# Mutating an antibody Fv against aq_1176

The target is the uncharacterized protein aq_1176 from Aquifex aeolicus.

Target sequence (residues unprefixed): MATKAIPKEQWEKYFDNLSKNLPAVEVQLEVVDKEIGDQVEVEYSPLLGLSYDPKDDVFEIQFRETHDHLIYHPKEIYVEEEDGKITTIEVVDKEGTRYILRIKPAIPLPE

Starting Fv (heavy chain H:, light chain L:, each numbered sequentially): VH: QITLKESGPTLVKPTQTLTLTCTFSGFSSSGTIKPVSWIRQPPGKALEWLALIDSDDDKYNNPSLKSRLTVTKDTSKNQVVLTMTNMDPVDTATYYCARIGPFRALAYWGQGTLVTVSS VL: DIQMTQSPSSLSTSVGDRVTITCRASQGIKSALAWYQQKPGKAPKLLIYEISNLQSGVASRFSGSGSGTDFTFTISSLQPEDVATYFCQQGRSDPRTFGQGTKLEIK

In silico complex, binder last:
């Protein structure tokens, strides 16, 4: 298992490429905040795509069965890899809130 | 646990400047004040968002009031300060500070302080 | 500014009844919709954020739904302690704006 920080200048292209070749997967969204606590916000649900919009500085999580989720002003994005595939994506916003996307099954790295 | 408390005068005369302080207590991150918003509610009326200061000291004021509002923070005291100039009787309201939570929701509110503006 | 139009302005109903309150935004706000409860003389309390997510410690009888510009807040079975004013809030654009509120009473 390896964790890699994705540089901010690569986010738009990284997630566009990831979403272009996205297989059928489900994603659980958990939110961890030191002062508000841990909560699963979306139980495993079919994922349509992930994107970063640099104009609005927003990371978007698109689900098929429920509404999209917007993470404003992301500061850091980490990707956990196992056997060359992505198992978890963590977005940390500028306020320190951690948004944890657990992916099942694991997905290929973007090109 | 997180608590917020507004403090400042309860009576202000027209044209005076109001200064309110929001003080945090509980187990928040040291050295950094998480985003705080100011909101007011005139008696029997709707809530009005006033201002926000975030962790990076970026400030956002309601445009209808922006020339009158100043928000600052003192990290060493866990305080955020709202200053509002040229008070008028229509500014009579309960003033709240609130902590911004995930997805920009107002997760925790202070108890509020009623500020009456009259001669 | 994004205006939030809430209805009804007041509602009187019985314990155990289903309560529905609606909120409409003057333009799309995506998922940035929250619901608050305010009891007399008290600060607002966050109940629901991101349209449908319950804040920690909030009873499961509260729920939210909707998309785009049209949103609904529901209490599945009204309890005596739910007497309060309820209001929505958009967090998509500054200034963030609130609905005018719905005063909920028990007959």
């Amino acid at each position: 298992m390896a964790t890699k920080a994705i540089p901010k200048e690569q986010w738009e292209k990284y997630f566009d490429n990831l979403s272009k070749n996205l297989p059928a997967v489900e994603v659980q969204l958990e939110v961890v905040d030191k002062e508000i606590g841990d909560q699963v916000e979306v139980e495993y649900s079919p994922l349509l795509g992930l994107s970063y919009d640099p104009k609005d500085d927003v990371f978007e999580i698109q689900f098929r069965e429920t509404h999209d989720h917007l993470i404003y002003h992301p500061k850091e994005i980490y990707v956990e890899e196992e056997d060359g595939k992505i198992t978890t994506i963590e977005v940390v916003d500028k306020e320190g809130t951690r948004y944890i996307l657990r992916i099942k099954p694991a997905i290929p790295l973007p090109e | 646990q997180i608590t917020l408390k507004e403090s400042g005068p309860t009576l202000v005369k027209p044209t005076q400047t109001l200064t309110l302080t929001c003080t945090f207590s509980g187990f928040s991150s040291s050295g950094t004040i998480k985003p705080v918003s100011w909101i007011r509610q005139p008696p029997g009326k709707a809530l009005e968002w006033l201002a926000l200061i975030d962790s990076d000291d970026d400030k956002y004021n309601n445009p209808s009031l922006k020339s009158r509002l100043t928000v600052t923070k003192d990290t060493s005291k866990n305080q955020v300060v709202l200053t509002m100039t040229n008070m008028d009787p229509v500014d009579t309201a309960t003033y709240y500070c609130a902590r911004i939570g995930p997805f920009r929701a107002l997760a925790y509110w202070g108890q509020g302080t009623l500020v009456t503006v009259s001669s | 500014d994004i205006q939030m139009t809430q209805s009804p302005s007041s509602l009187s109903t019985s314990v155990g009844d289903r309560v529905t309150i609606t909120c409409r935004a003057s333009q799309g706000i995506k998922s940035a919709l929250a619901w608050y409860q305010q009891k007399p003389g008290k600060a607002p309390k966050l109940l629901i954020y991101e349209i449908s997510n319950l804040q920690s410690g909030v009873a499961s009888r509260f729920s939210g739904s909707g998309s785009g510009t049209d949103f609904t807040f529901t209490i599945s079975s009204l309890q005596p302690e739910d007497v309060a004013t309820y209001f929505c809030q958009q967090g998509r654009s500054d200034p963030r704006t609130f609905g005018q509120g719905t005063k909920l009473e028990i007959k």

All structures and binding outcomes here are computed predictions, not experimental measurements.

## H:R104L + H:Y108L

H:R104 rests against the target's Y72, and H:Y108 against its I36. What happens when both become leucine?

Predicted affinity holds about level, and the starting design remains the running best. H:L104 still meets Y72, while H:L108 only grazes E35. The Y72 contact apparently needs no positive charge.

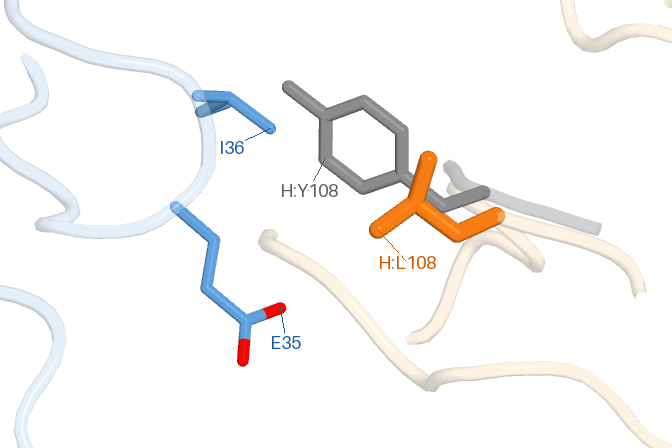
H:Y108L beside E35 and I36, with the old side chain gray, the new one orange and target residues blue. Dashes in these pictures mark polar contacts in a single prediction; a bond that most other predictions lack is treated as absent in the text.

## H:P102I + L:Y49K

H:P102 lies against V31, I36 and T97, and framework residue L:Y49 touches and hydrogen-bonds to E41. How do isoleucine and lysine compare?

The pair is predicted to be harmless, but is not kept. H:I102 retains only I36, and L:K49 finds no steady partner, suggesting that the tyrosine's bond is dispensable.

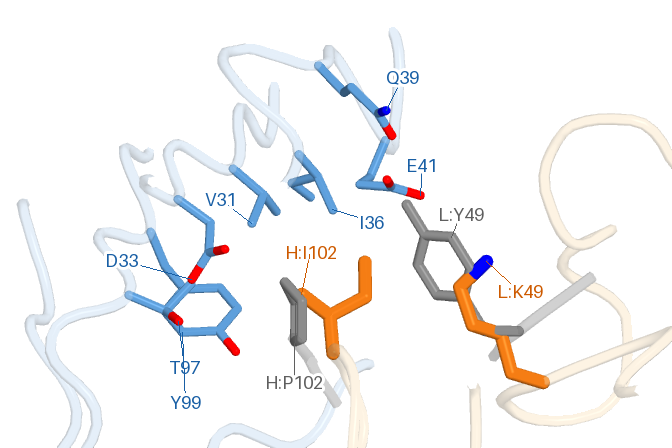
H:P102I + L:Y49K with target residues including V31, I36, E41 and T97.

## H:F27N + H:K34L

In CDR-H1, H:F27 brushes E35, while H:K34 forms a salt bridge with D33 and hydrogen-bonds to the E95 backbone. What does replacing both do?

Little changes in predicted affinity, so the running best stands. H:N27 still brushes E35, and H:L34 settles against it. H:R99 picks up a salt bridge with D33, perhaps compensating for the lysine.

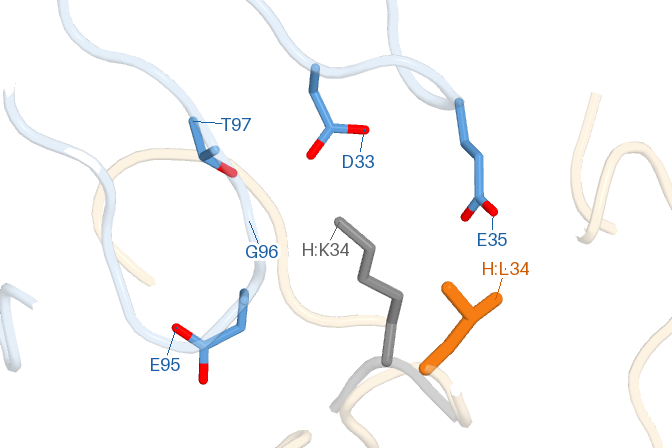
H:K34L near D33, E35 and E95.

## H:S28P + H:P102G

H:S28 touches E35 and bonds to it through its own backbone; H:P102 covers V31, I36 and T97. How do proline and glycine fare?

Predicted affinity decreases slightly. H:P28 contacts the target's K34 and E35 without the hydrogen bond, and H:G102 hardly reaches I36. Either the missing bond or reduced nonpolar contact could be responsible.

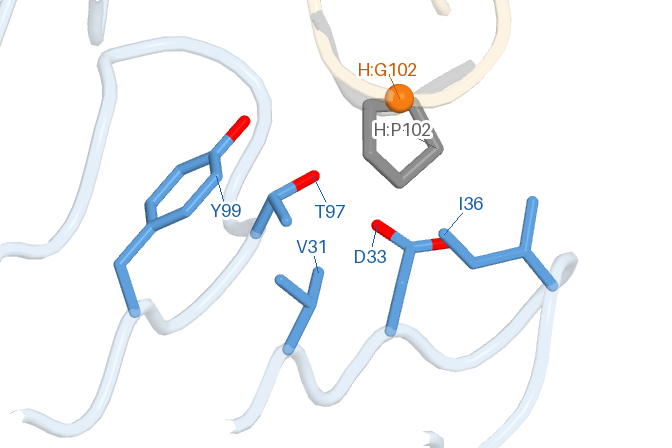
H:P102G facing V31, I36, T97 and Y99.

## H:S28P + H:P35K

H:S28 bonds to E35, and H:P35 leans on E95. What if they become proline and lysine?

This variant is predicted to be harmful. H:P28 only skims E35. H:K35 keeps the E95 contact and adds a backbone hydrogen bond, but H:S55 loses its own backbone bond there, and H:F103 leaves L70. The long lysine may unsettle its surroundings.

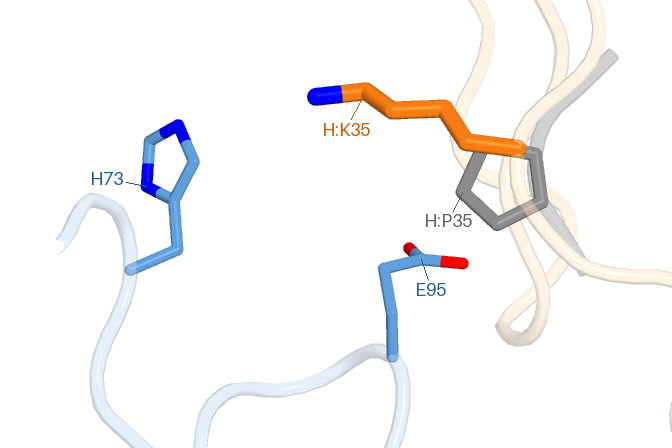
H:P35K beside H73 and E95.

## H:S28P + H:P35A

Starting again with H:S28 on E35 and H:P35 on E95, what do proline and alanine bring?

Predicted affinity increases greatly, making this the running best. H:P28 has no steady contact. H:A35 touches E95 and bonds to it through its backbone, while H:D56 gains a salt bridge with K75. Alanine has the backbone NH that proline lacks, without lysine's bulk, which plausibly explains the gain, although neither mutation is tested alone.

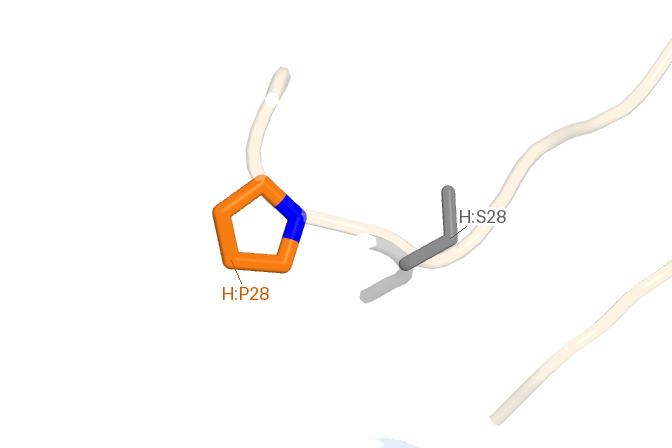
H:S28P, with the old binder laid onto the new pose and no target residue near enough to draw.

## H:P28S + L:N53S

H:P28 has no stable partner, and L:N53 in CDR-L2 hydrogen-bonds to E41. What follows from serine at both?

The change is predicted to be helpful, and the running best now carries H:P35A + L:N53S. H:S28 makes no steady contact, L:S53 keeps the E41 bond, and L:Y49 gains one to Q39. The smaller L:S53 may give that tyrosine room, and H:P28 appears unnecessary for the earlier gain.

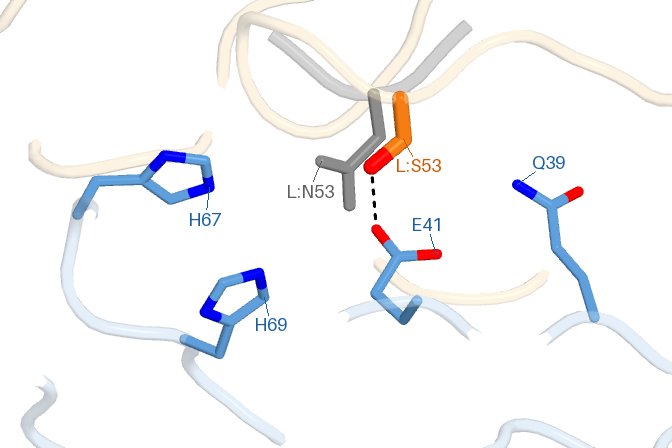
L:N53S near Q39, E41, H67 and H69.

## H:P102Y + L:R92I

H:P102 now contacts V31, I36, T97 and Y99, while L:R92 pairs with the target's D56 and hydrogen-bonds to Y72. What is the effect of tyrosine and isoleucine?

Predicted affinity is about unchanged, and neither is kept. H:Y102 meets V31, I36 and Q39 and bonds to the G37 backbone. L:I92 loses the salt bridge but bonds to Y72 through its backbone. Gains and losses may cancel.

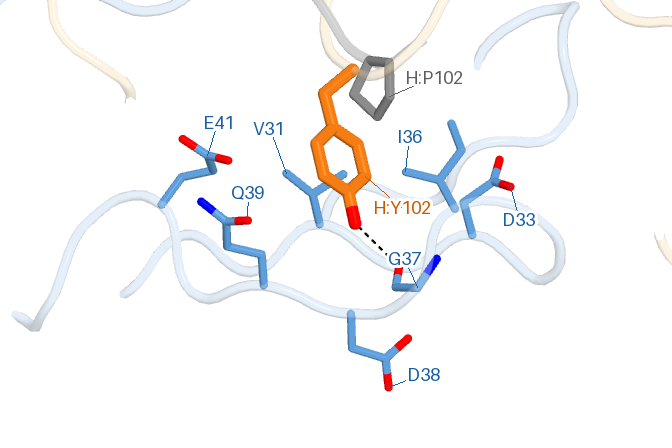
H:P102Y among V31, I36, G37 and Q39.

## H:G101A

H:G101 in CDR-H3 just brushes I36. Does adding a methyl group matter?

The mutation is predicted to be harmless, leaving the running best in place. Alanine also only brushes I36, so it probably buries little extra surface.

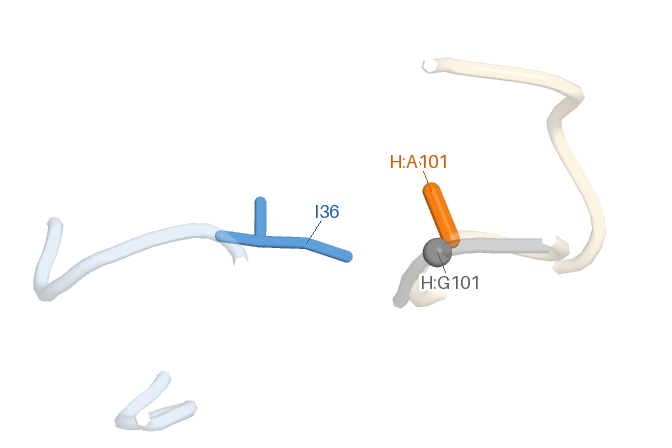
H:G101A next to I36.

## L:D94Y

L:D94 in CDR-L3 has no lasting target contact. What does tyrosine do here?

Predicted affinity decreases. L:Y94 scarcely reaches H73, and H:K34 loses its bond to the E95 backbone. The local contacts offer no clear explanation.

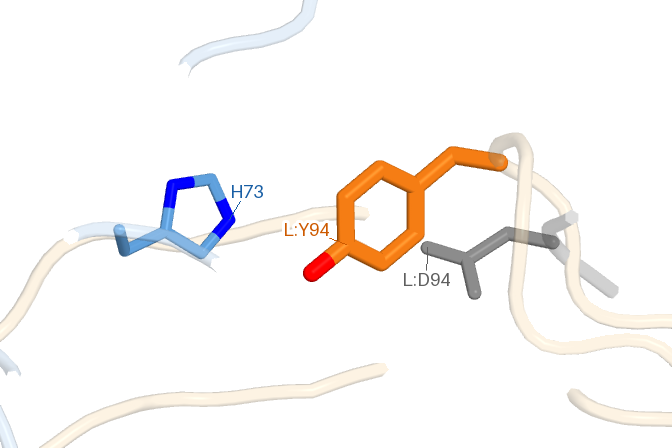
L:D94Y near H73.

## L:I51Y

L:I51 sits against the target's H67. How does an aromatic ring compare?

It is predicted to be harmful. L:Y51 keeps the contact and adds hydrogen bonds to H67 and the T66 backbone, but L:E50 loses its backbone bond to H67. The ring may fit less well than isoleucine despite its new bonds.

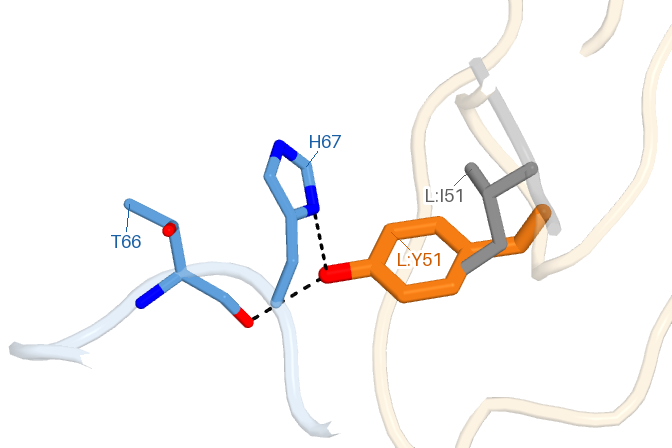
L:I51Y beside T66 and H67.

## H:R104Q + L:I51T

H:R104 lies along Y72, and L:I51 against H67. What happens with neutral polar residues at both?

Together they decrease predicted affinity. Both contacts persist, though H:K34 loses its hold on E35 and E95. Glutamine and threonine may offer these rings less nonpolar surface, but their effects cannot be separated.

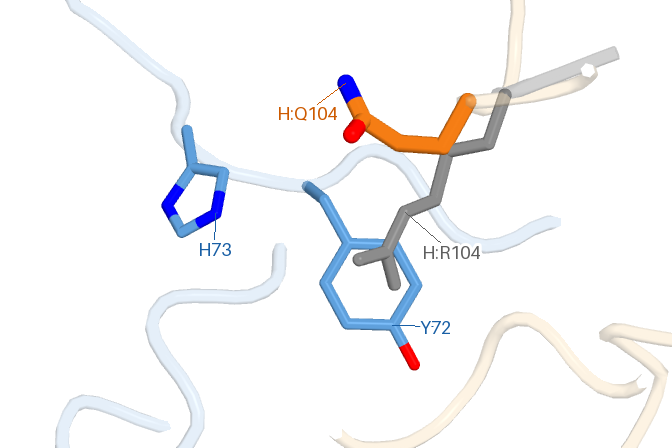
H:R104Q alongside Y72 and H73.

## H:S28P + H:K34G

H:S28 lacks a steady partner, while H:K34 touches E35 and bonds to the E95 backbone. What comes of proline and glycine here?

There is a large decrease in predicted affinity. H:P28 grazes the target's K34 and E35, H:G34 loses contact, and both H:A35 and H:S55 lose their backbone bonds to E95. Since earlier variants tolerate H:P28 and H:L34, glycine's flexibility is the likelier cause.

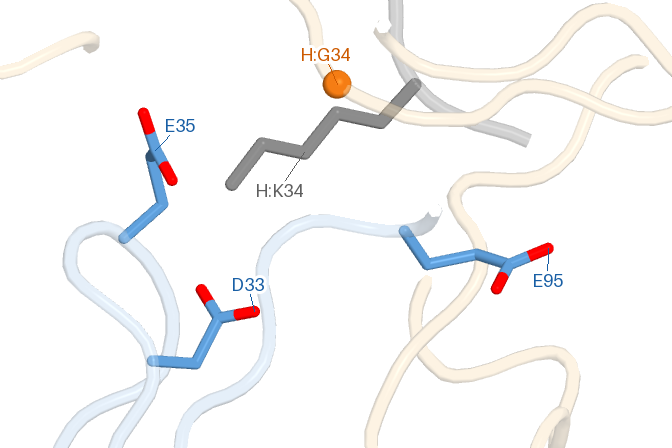
H:K34G near D33, E35 and E95.

## H:P102G + L:I51A

H:P102 covers V31, I36, T97 and Y99, and L:I51 meets H67. What does shrinking both do?

This pairing is predicted to be harmful. H:G102 only skims I36 and Y99, and L:A51 no longer holds H67. Lost nonpolar contact at either site could account for it.

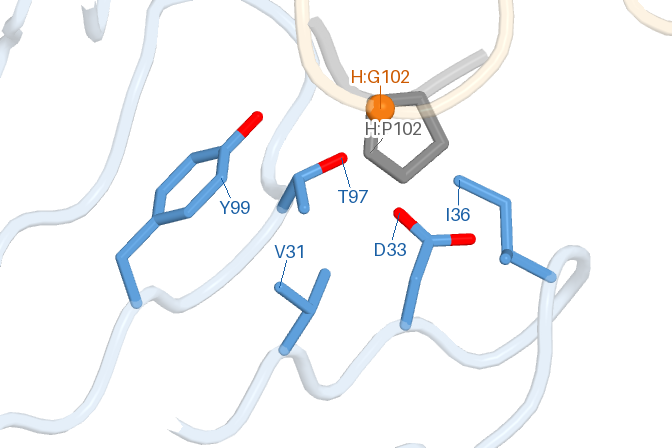
H:P102G opposite V31, I36, T97 and Y99.

## H:Y108A

H:Y108 leans on I36. What if its ring is removed?

Predicted affinity hardly moves, and the running best stays. H:A108 makes no steady contact, which suggests that the ring contributes little.

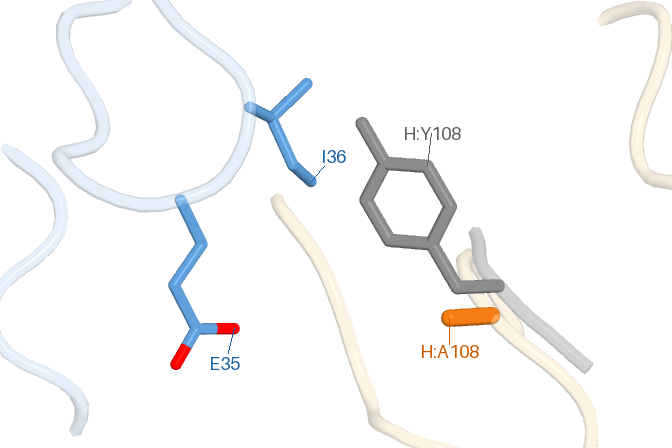
H:Y108A near E35 and I36.

## H:A35G + L:S93R

H:A35 touches E95 and bonds to it through its backbone; L:S93 has no regular partner. How do glycine and arginine fare?

They are predicted to be harmless, and are not carried forward. H:G35 keeps only the backbone bond, and L:R93 forms a salt bridge with the target's D56. The bond may matter more than alanine's methyl group, unless the new bridge masks a loss.

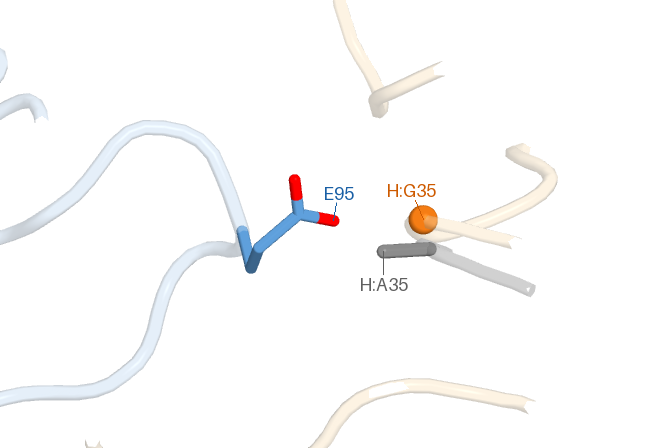
H:A35G beside E95.

## H:Y108M

H:Y108 contacts I36. What changes with a flexible methionine?

Predicted affinity stays much the same, so tyrosine remains. H:M108 lies against E35 instead, again pointing to a permissive position.

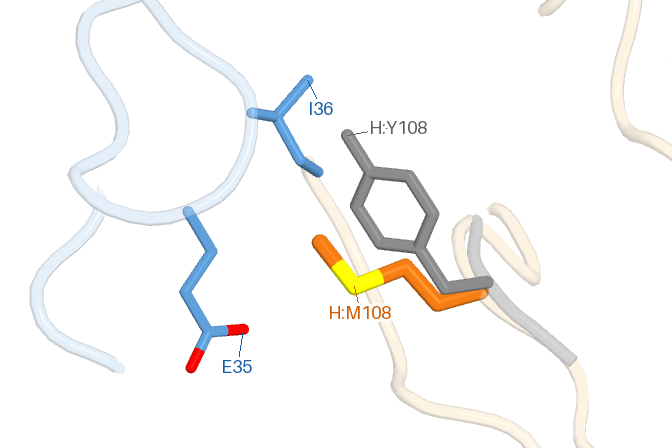
H:Y108M with E35 and I36.

## H:R99M + H:F103A

H:R99 forms salt bridges with D33 and E35, and H:F103 nestles among V31, E41, H69, L70 and Y99. What do methionine and alanine do in their place?

They decrease predicted affinity. Neither new residue keeps a steady contact. Lost charge pairing, lost aromatic burial or both probably explain the drop.

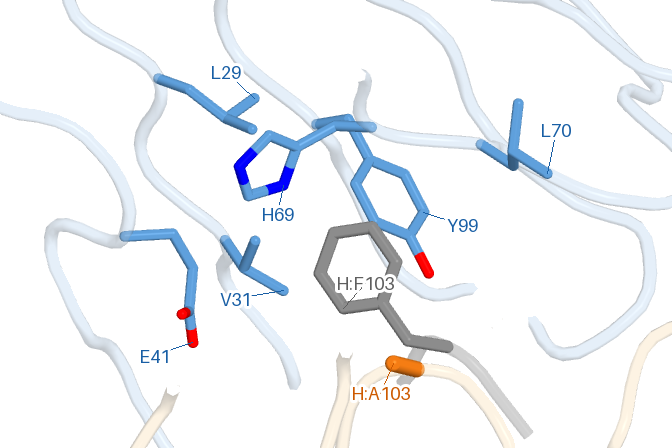
H:F103A among L29, V31, E41, H69, L70 and Y99.

## H:A107I

H:A107 only grazes I36. What does a larger, branched side chain do?

Predicted affinity increases slightly, and this variant becomes the running best. H:I107 fits against I36, likely adding hydrophobic burial. H:Y108 leaves I36 and H:F103 leaves H69, which may limit the gain.

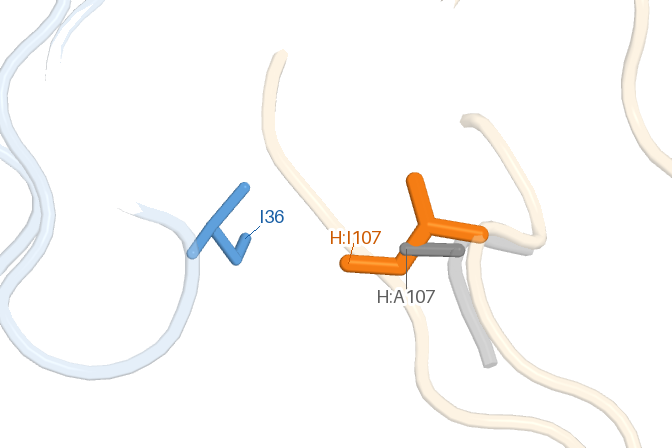
H:A107I next to I36.

## H:P35A + H:A107I + L:N53S

The overall best design carries these three mutations. Its predicted affinity is far above that of the start, and its interface is modelled with confidence.

Final sequence: VH: QITLKESGPTLVKPTQTLTLTCTFSGFSSSGTIKAVSWIRQPPGKALEWLALIDSDDDKYNNPSLKSRLTVTKDTSKNQVVLTMTNMDPVDTATYYCARIGPFRALIYWGQGTLVTVSS VL: DIQMTQSPSSLSTSVGDRVTITCRASQGIKSALAWYQQKPGKAPKLLIYEISSLQSGVASRFSGSGSGTDFTFTISSLQPEDVATYFCQQGRSDPRTFGQGTKLEIK

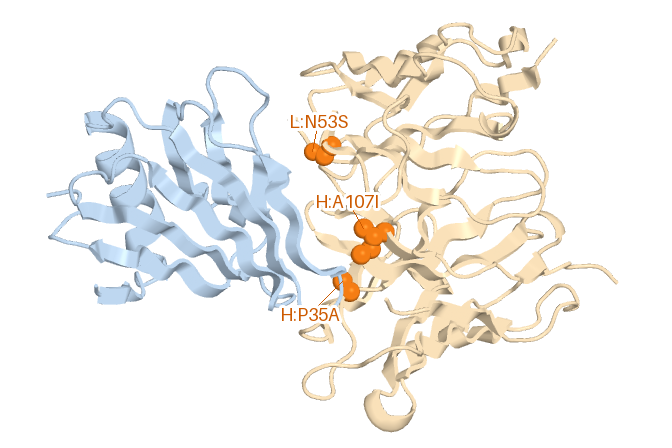
The whole final complex, with the target pale blue, the binder pale orange and the side chains of H:P35A + H:A107I + L:N53S as orange spheres.

## What this target wants from a binder

Around E95, the predictions favor a small residue with a free backbone NH at H:35, beside a substantial side chain such as lysine at H:34. H:S55 also bonds to E95. Complementary charges accompany these contacts: H:R99 meets E35, while H:D54 and H:D58 meet K94, H:D56 meets K75 and L:K30 meets E60, although the aspartates and L:K30 are untested.

Over V31, I36, L70 and Y99, the favored designs place nonpolar CDR-H3 side chains: proline or something larger at H:102, phenylalanine at H:103 and isoleucine at H:107. In the light chain they have isoleucine at L:51 against H67 and serine at L:53 bonding to E41. H:108 accepts varied replacements.

The predictions argue against tyrosine at L:51 or L:94. On the weaker evidence of paired mutations, they also discourage glycine at H:34 or H:102, lysine at H:35, smaller residues at L:51, and removing H:R99 and H:F103 together.